The binder covers a largely helical surface of an archaeal DNA-binding protein, where leucines, an isoleucine and a tyrosine lie among polar side chains, next to a short loop.

Target sequence: MSEMTEEGEEGNASAYEKALEEARKERIAELQRRETLKQLLEPAAYERLANIRAASPQTYQQLASLVIYLYQNGQLRGKLSEEALQQLIGKIVSNRRETKITRISK

Starting sequence of the 73-residue minibinder: SDPDEAELSLLGLLAPALPVMAENASPESLERMVEKAIRSLDRIIEEDPELREEAARYKREMEEFLEKVRASQ

Here is the predicted structure of the unmutated complex.
Amino acid sequence: MSEMTEEGEEGNASAYEKALEEARKERIAELQRRETLKQLLEPAAYERLANIRAASPQTYQQLASLVIYLYQNGQLRGKLSEEALQQLIGKIVSNRRETKITRISK
Amino acid sequence: SDPDEAELSLLGLLAPALPVMAENASPESLERMVEKAIRSLDRIIEEDPELREEAARYKREMEEFLEKVRASQ
């Protein structure tokens, strides 16, 4: 009994439940974000974004955040075309390489 | 994790995206957004020493964009 005592279980369970709640909130927010993106993108652009989500979650997160930011700041006059989305993808990929390589830390 | 890091990461994506947006938004609206973004970068430069150099780089990129837009008249 003494060698197998697990006294930290209650504290771990509370942390676990907090992590589950945060994951649920993030899932709900992601579903809401996808609905918003569907309204902001032309059908072909939305389809391309969905393919990116499956293939490169990092690129998806960055692109989705950027599109929402542009919308919130009044920069989308209509639905974003597939061509414009493709250009943004190119900028994100180029920027990620530069940002990740530049490690100017003191 | 840090709100300033998250905001800075987003603004780092915005700076290179601006030429694409010039084809999709009015110049006045785009300038207003960029000026707002520069104010956010100035706050980060002042308040967050660890992010200051990166924020200054993005600020320069945005200022260069504004100069090009204004000069292209």

Every structure here is a prediction, and effects on binding are computed from those models rather than measured. Each candidate is compared with the parent, the best design so far. Substitutions are always in the binder, and every residue mentioned from position 62 upward belongs to the target.

What do p.Leu13Asn and p.Ala25Ser do, given that first-helix Leu13 packs against target Gln62 and Ile92, and loop residue Ala25 against target Gln75? The candidate is predicted to bind better and becomes the parent. Asn13 keeps only the Ile92 contact, while Ser25 adds a hydrogen bond to Gln75. That bond may explain the gain, though neither substitution is tested alone.

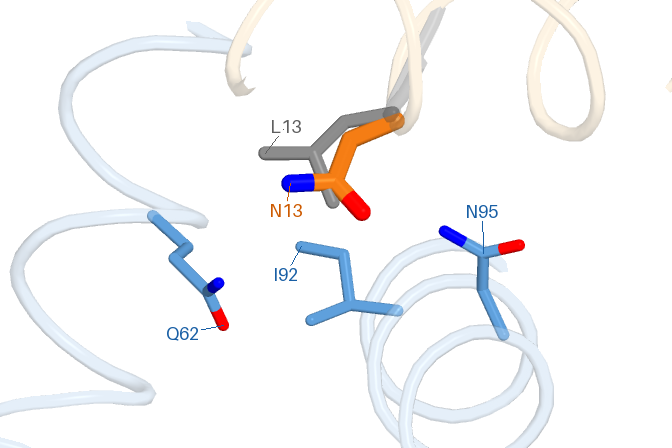
Close-up of p.Leu13Asn with target Gln62, Ile92 and Asn95, showing the old side chain in gray, the new one in orange and target residues in blue. Dashes in these pictures mark polar contacts in a single prediction; some don't hold up in repeat predictions, and the text doesn't count them.

Pro16 rests on target Lys91, and second-helix Met33 spans target Tyr69, Leu70, Asn73 and Gln75, so what follows from p.Pro16Lys with p.Met33Ser? Predicted binding is reduced. Lys16 lies against Asn95, and Ser33 hydrogen-bonds to Gln75 and the Asn73 backbone but leaves Tyr69 and Leu70. Polar bonds probably make a poor trade for that nonpolar packing.

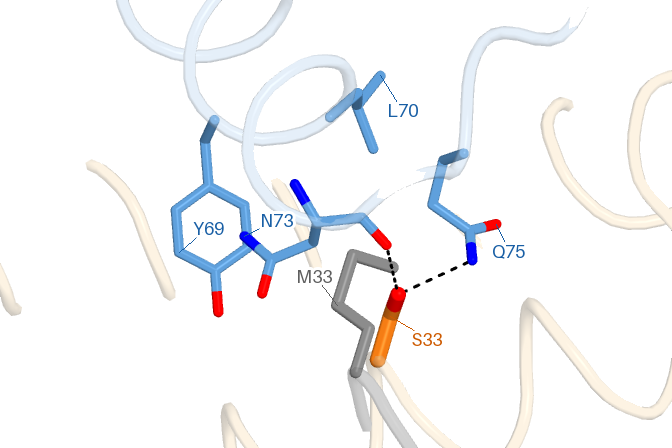
p.Met33Ser with target Tyr69, Leu70, Asn73 and Gln75.

How do p.Asn13Ile, p.Leu14Ile and p.Ser29Ala fare, when Asn13 touches target Ile92, Leu14 covers Leu66 and Tyr69, and second-helix Ser29 hydrogen-bonds to Gln75? This candidate is predicted to bind far worse. The model cannot place it reliably, so contacts offer no explanation. Adjacent isoleucines, branched close to the backbone, might fit the helix poorly, and alanine lacks serine's hydroxyl.

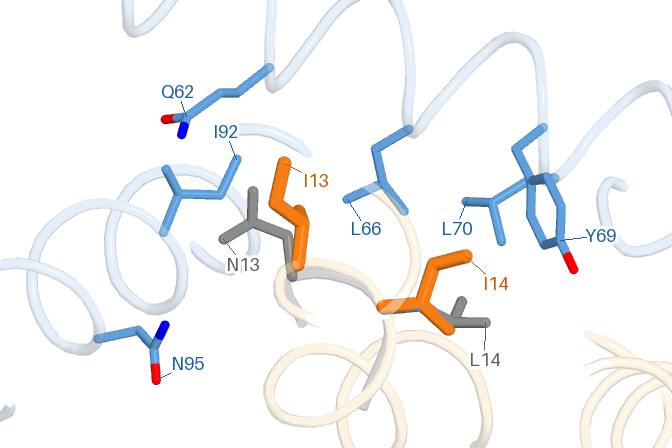
p.Asn13Ile and p.Leu14Ile with target residues including Leu66, Tyr69 and Ile92.

In the first helix, Val20 meets target Gln87 and Leu88, and Met21 meets Leu70 and Gln75; what happens with p.Val20Ile and p.Met21Gln? The pair is expected to reduce affinity sharply, and no trustworthy arrangement of the complex emerges. A polar amide may be unwelcome beside Leu70, or the larger isoleucine may crowd its neighbors.

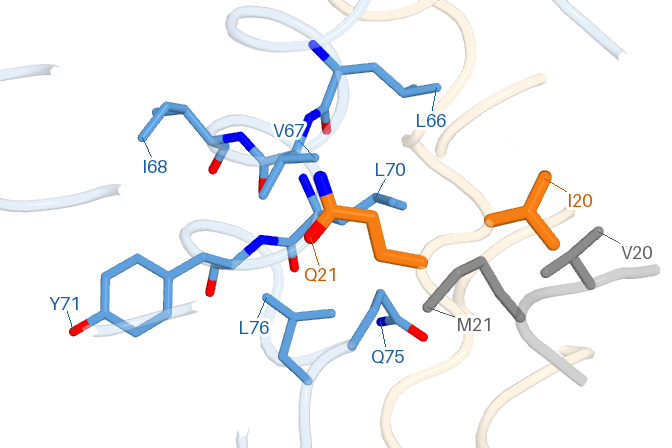
p.Val20Ile and p.Met21Gln overlaid on the parent's pose, with target residues including Leu66, Leu70 and Gln75.

What comes of p.Leu10Met and p.Ser25Glu, which replace a first-helix leucine lying across target Ser65, Leu66 and Tyr69, and the serine bonded to Gln75? Predicted binding is greatly reduced. Met10 no longer reaches Leu66, and Glu25 swaps the Gln75 hydrogen bond for a salt bridge with Arg77. Either loss could matter, and an exposed charge pair apparently cannot make up the difference.

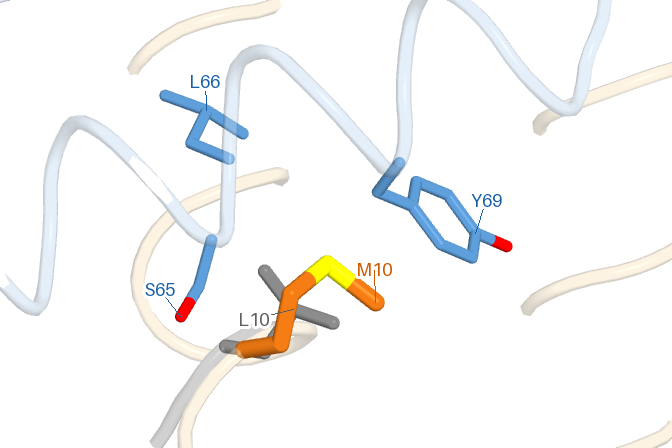
p.Leu10Met with target Ser65, Leu66 and Tyr69.

First-helix Ser9 only grazes target Gln62, whereas Met21 packs against Leu70 and Gln75; what is the effect of p.Ser9Glu plus p.Met21Val? Together they are predicted to boost binding, and both are carried forward. Glu9 is long enough to lie against Gln62 and hydrogen-bond to it, and Val21 retains methionine's partners. The gain could come from the new bond, a more compact nonpolar fit, or both.

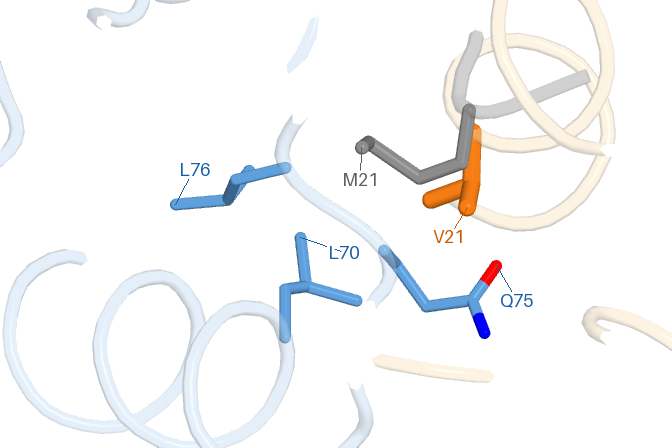
p.Met21Val with target Leu70, Gln75 and Leu76.

Ser29 bonds to target Gln75 through both backbone and side chain, and Leu30 merely brushes it, so how do p.Ser29Gln and p.Leu30Asn compare? They are predicted to diminish binding. Gln29 keeps the backbone bond and gains one to the Gly74 backbone, but loses the side-chain bond to Gln75; Asn30 stays marginal. Glutamine may be too long here, or removing leucine may loosen the binder's own packing.

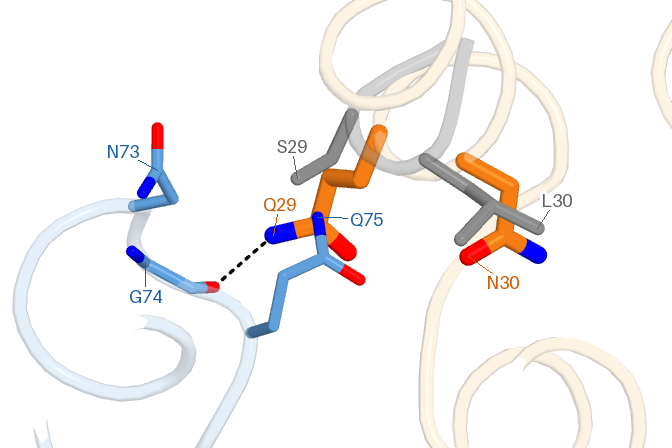
p.Ser29Gln and p.Leu30Asn with target Asn73, Gly74 and Gln75.

What about p.Pro16Ala, p.Glu23Arg and p.Asn24Gly in the first helix, where Pro16 now sits against target Asn95, and Glu23 and Asn24 skim Gln87 and Arg77 respectively? Predicted binding is improved, making this the new parent. Ala16 still meets Asn95, Arg23 and Gly24 remain peripheral, and Ser29 loses its side-chain bond to Gln75. These contacts do not explain the gain, although replacing proline may allow a more regular helix.

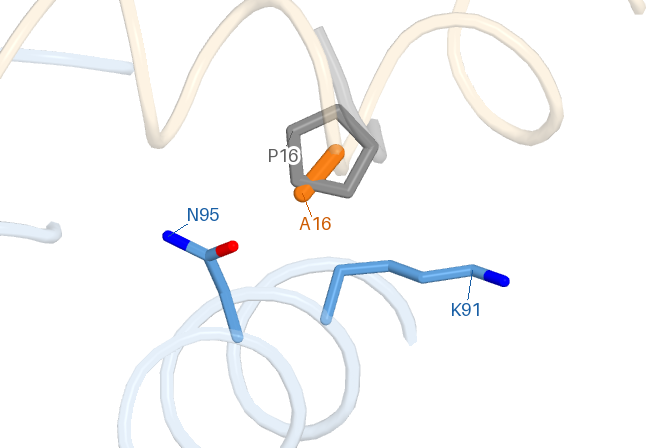
p.Pro16Ala with target Lys91 and Asn95.

Asn13 touches target Ile92, and first-helix Ala17 lies just within reach of Leu66, Leu88 and Lys91; what results from p.Asn13Val with p.Ala17Trp? The candidate is predicted to bind much worse. Val13 contacts Leu66, Lys91, Ile92 and Asn95, and Trp17 contacts Leu70, Leu88 and Lys91. Yet the binder's Glu9, Ala16 and Val20 lose packing against Gln62, Asn95 and Gln87 respectively, and new contacts arise at Thr99 and Arg103. This suggests that the bulky ring shifts the binder.

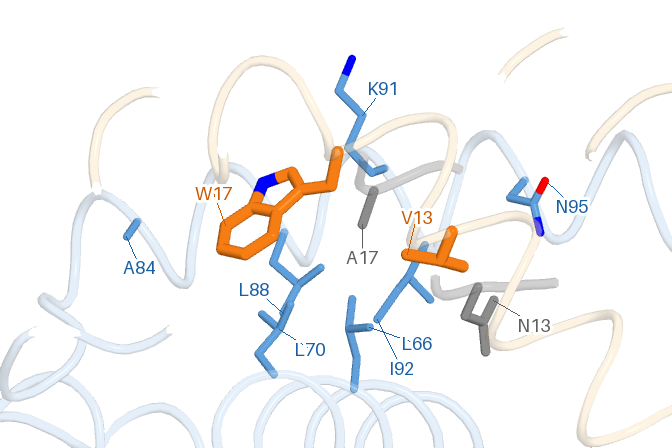
p.Asn13Val and p.Ala17Trp with target residues including Leu66, Leu70, Leu88 and Ile92.

Where do p.Glu9Gln, p.Ala16Gln and p.Met33Val lead, given that Glu9 bonds to target Gln62, Ala16 touches Asn95, and Met33 covers Tyr69, Leu70, Asn73 and Gln75? They are expected to reduce affinity. Gln9 keeps the packing without the hydrogen bond, Gln16 adds Lys91 while Val20 loses it, and Val33 falls short of Leu70. As with serine, a shorter side chain at position 33 is a plausible cause.

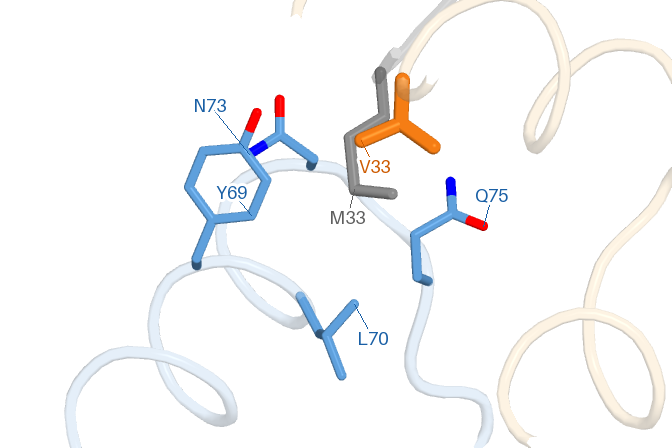
p.Met33Val with target Tyr69, Leu70, Asn73 and Gln75.

With Glu9 bonded to target Gln62, Gly24 skimming Gln75 and Arg77, and Leu30 brushing Gln75, what do p.Glu9Arg, p.Gly24Asn and p.Leu30Ile bring? Predicted binding is essentially unchanged, and the parent stays. Arg9 packs against Gln62 without bonding, Asn24 and Ile30 remain marginal, and Ser29 regains its side-chain bond to Gln75. Neither the negative charge nor the hydrogen bond at position 9 appears indispensable.

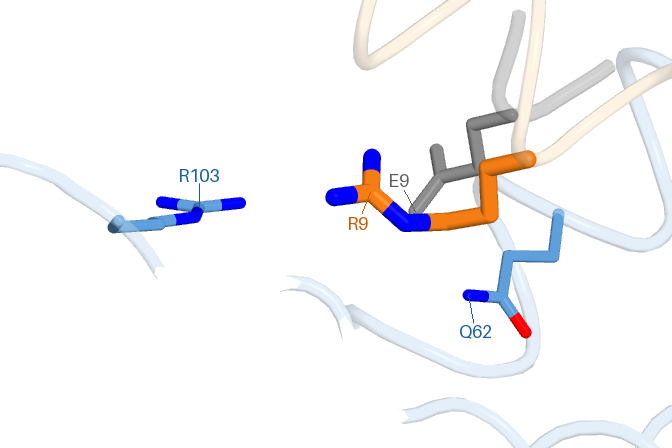
p.Glu9Arg with target Gln62 and Arg103.

Neither first-helix Asp4 nor third-helix Arg57 has a lasting target contact, and Gly24 only skims Gln75 and Arg77; how do p.Asp4Asn, p.Gly24Ser and p.Arg57Glu play out? The candidate is predicted to bind about as well as the parent, which is retained. None of the new residues engages the target consistently, which probably explains why even a charge reversal passes unnoticed.

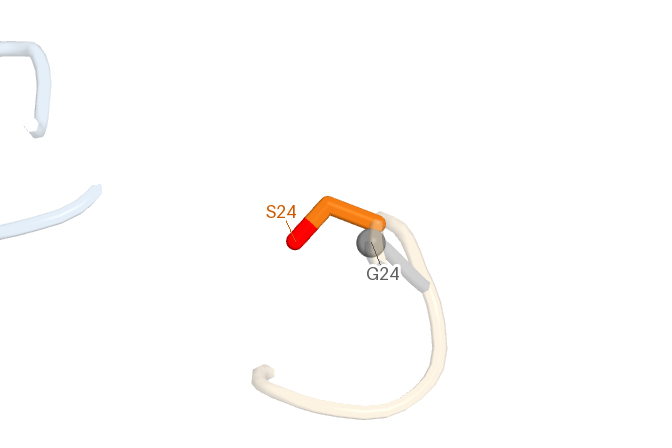
p.Gly24Ser, with no target residue near enough to be drawn.

What follows p.Val21Asn, p.Gly24Ala and p.Glu54Met, when Val21 packs against target Leu70 and Gln75, Gly24 lies at the rim, and third-helix Glu54 makes no regular contact? Predicted binding is drastically reduced, and the binder's placement becomes uncertain. Both candidates with an amide at position 21 behave this way, suggesting a need for nonpolar contact with Leu70, although each carries other substitutions.

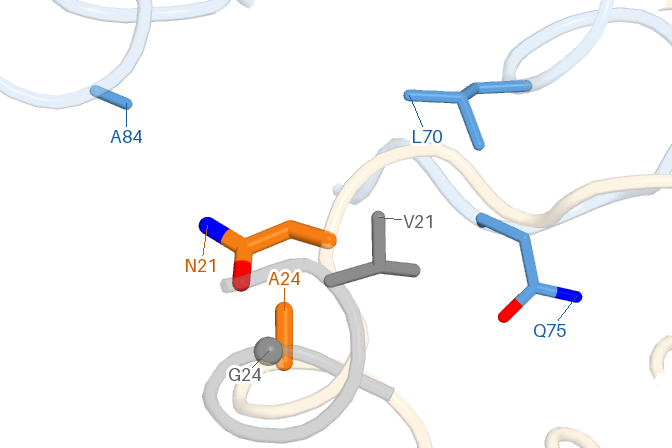
p.Val21Asn and p.Gly24Ala overlaid on the parent's pose, with target Leu70, Gln75 and Ala84.

Leu10 lies across target Ser65, Leu66 and Tyr69, and Met33 across Tyr69, Leu70, Asn73 and Gln75; what do p.Leu10Glu and p.Met33Pro do? They are predicted to diminish binding severely. Glu10 makes no stable contact, Pro33 keeps only Asn73 and Gln75, and the binder's Glu9, Ala16 and Val21 also lose packing. A charge probably suits this nonpolar patch badly, and proline may distort the second helix.

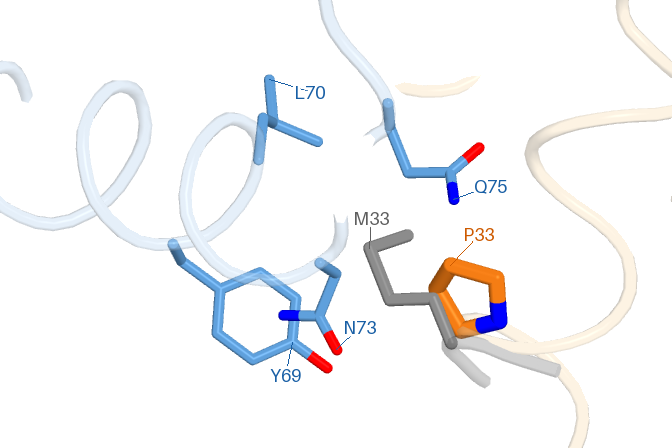
p.Met33Pro with target Tyr69, Leu70, Asn73 and Gln75.

How does the design respond to p.Leu14Phe and p.Lys36Ser, given that Leu14 covers target Leu66 and Tyr69, and second-helix Lys36 hydrogen-bonds to Asn73? Expected affinity is about level, so neither is kept. Phe14 packs against Tyr69 and Leu70, while Ser36 loses touch with the target. The binder's Leu11 also meets Tyr69, and Ser25 and Ser29 add bonds to Gln75, so gains may offset losses.

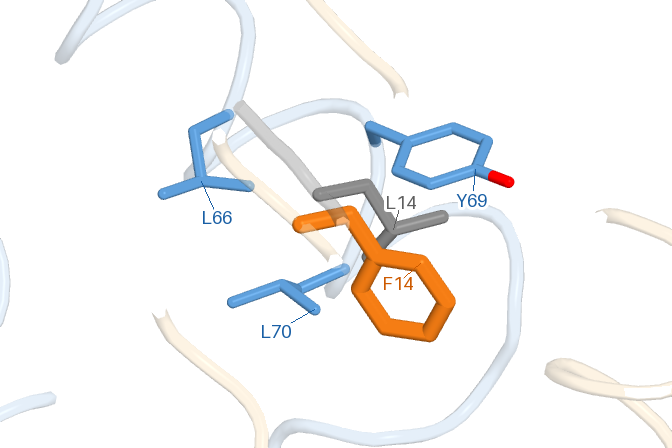
p.Leu14Phe with target Leu66, Tyr69 and Leu70.

Glu9 bonds to target Gln62, and Ala17 lightly touches Leu66, Leu88 and Lys91; what comes of p.Glu9Asp with p.Ala17Asp? This candidate is predicted to bind worse. Asp9 leaves Gln62 for a salt bridge with Arg103, Asp17 presses against alanine's neighbors, and Val20 loses Lys91. The binder's Glu54 and Tyr58 engage Arg103 and Thr99 respectively, but burying a carboxylate between leucines probably costs more than these contacts return.

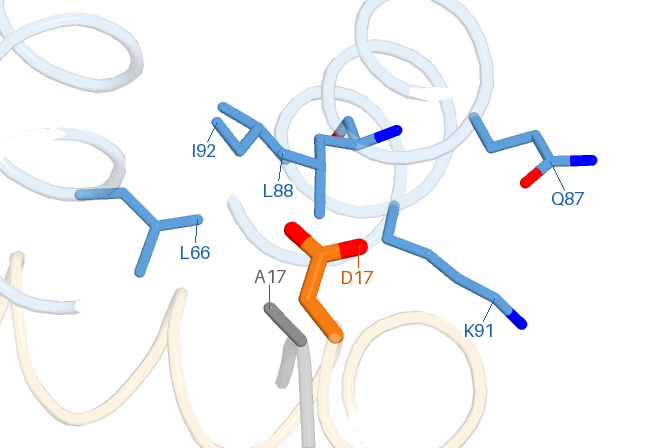
p.Ala17Asp with target Leu66, Gln87, Leu88, Lys91 and Ile92.

The best design overall carries p.Ser9Glu, p.Leu13Asn, p.Pro16Ala, p.Met21Val, p.Glu23Arg, p.Asn24Gly and p.Ala25Ser. It is predicted to bind far better than the starting design, with a confidently modelled interface.

Final sequence: SDPDEAELELLGNLAAALPVVARGSSPESLERMVEKAIRSLDRIIEEDPELREEAARYKREMEEFLEKVRASQ

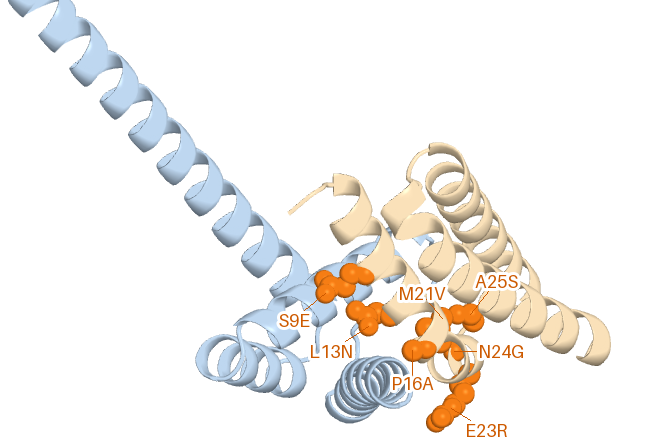
The whole final complex, with the target pale blue, the binder pale orange and side chains that differ from the start as orange spheres.

The predictions favor nonpolar cover over target Leu66, Tyr69 and Leu70: leucine at binder position 10, leucine or possibly phenylalanine at 14, valine or methionine at 21, and a long methionine at 33. Toward target Leu88, Lys91, Ile92 and Asn95, they favor modest side chains, namely Asn13, Ala16, Ala17 and Val20. At the polar rim, the binder's Ser25 and the backbone of Ser29 hydrogen-bond to target Gln75. Glu9 bonds to Gln62 and Lys36 to Asn73, though both seem replaceable.

Because substitutions come in groups, the cautions are inferences. The predictions disfavor charge at binder positions 10 and 17, a bulky ring at 17, amides at 21, long side chains at 16, valine or isoleucine at 13, and shorter side chains at 33. Above all, they favor keeping the nonpolar packing intact over trading it for extra hydrogen bonds or salt bridges.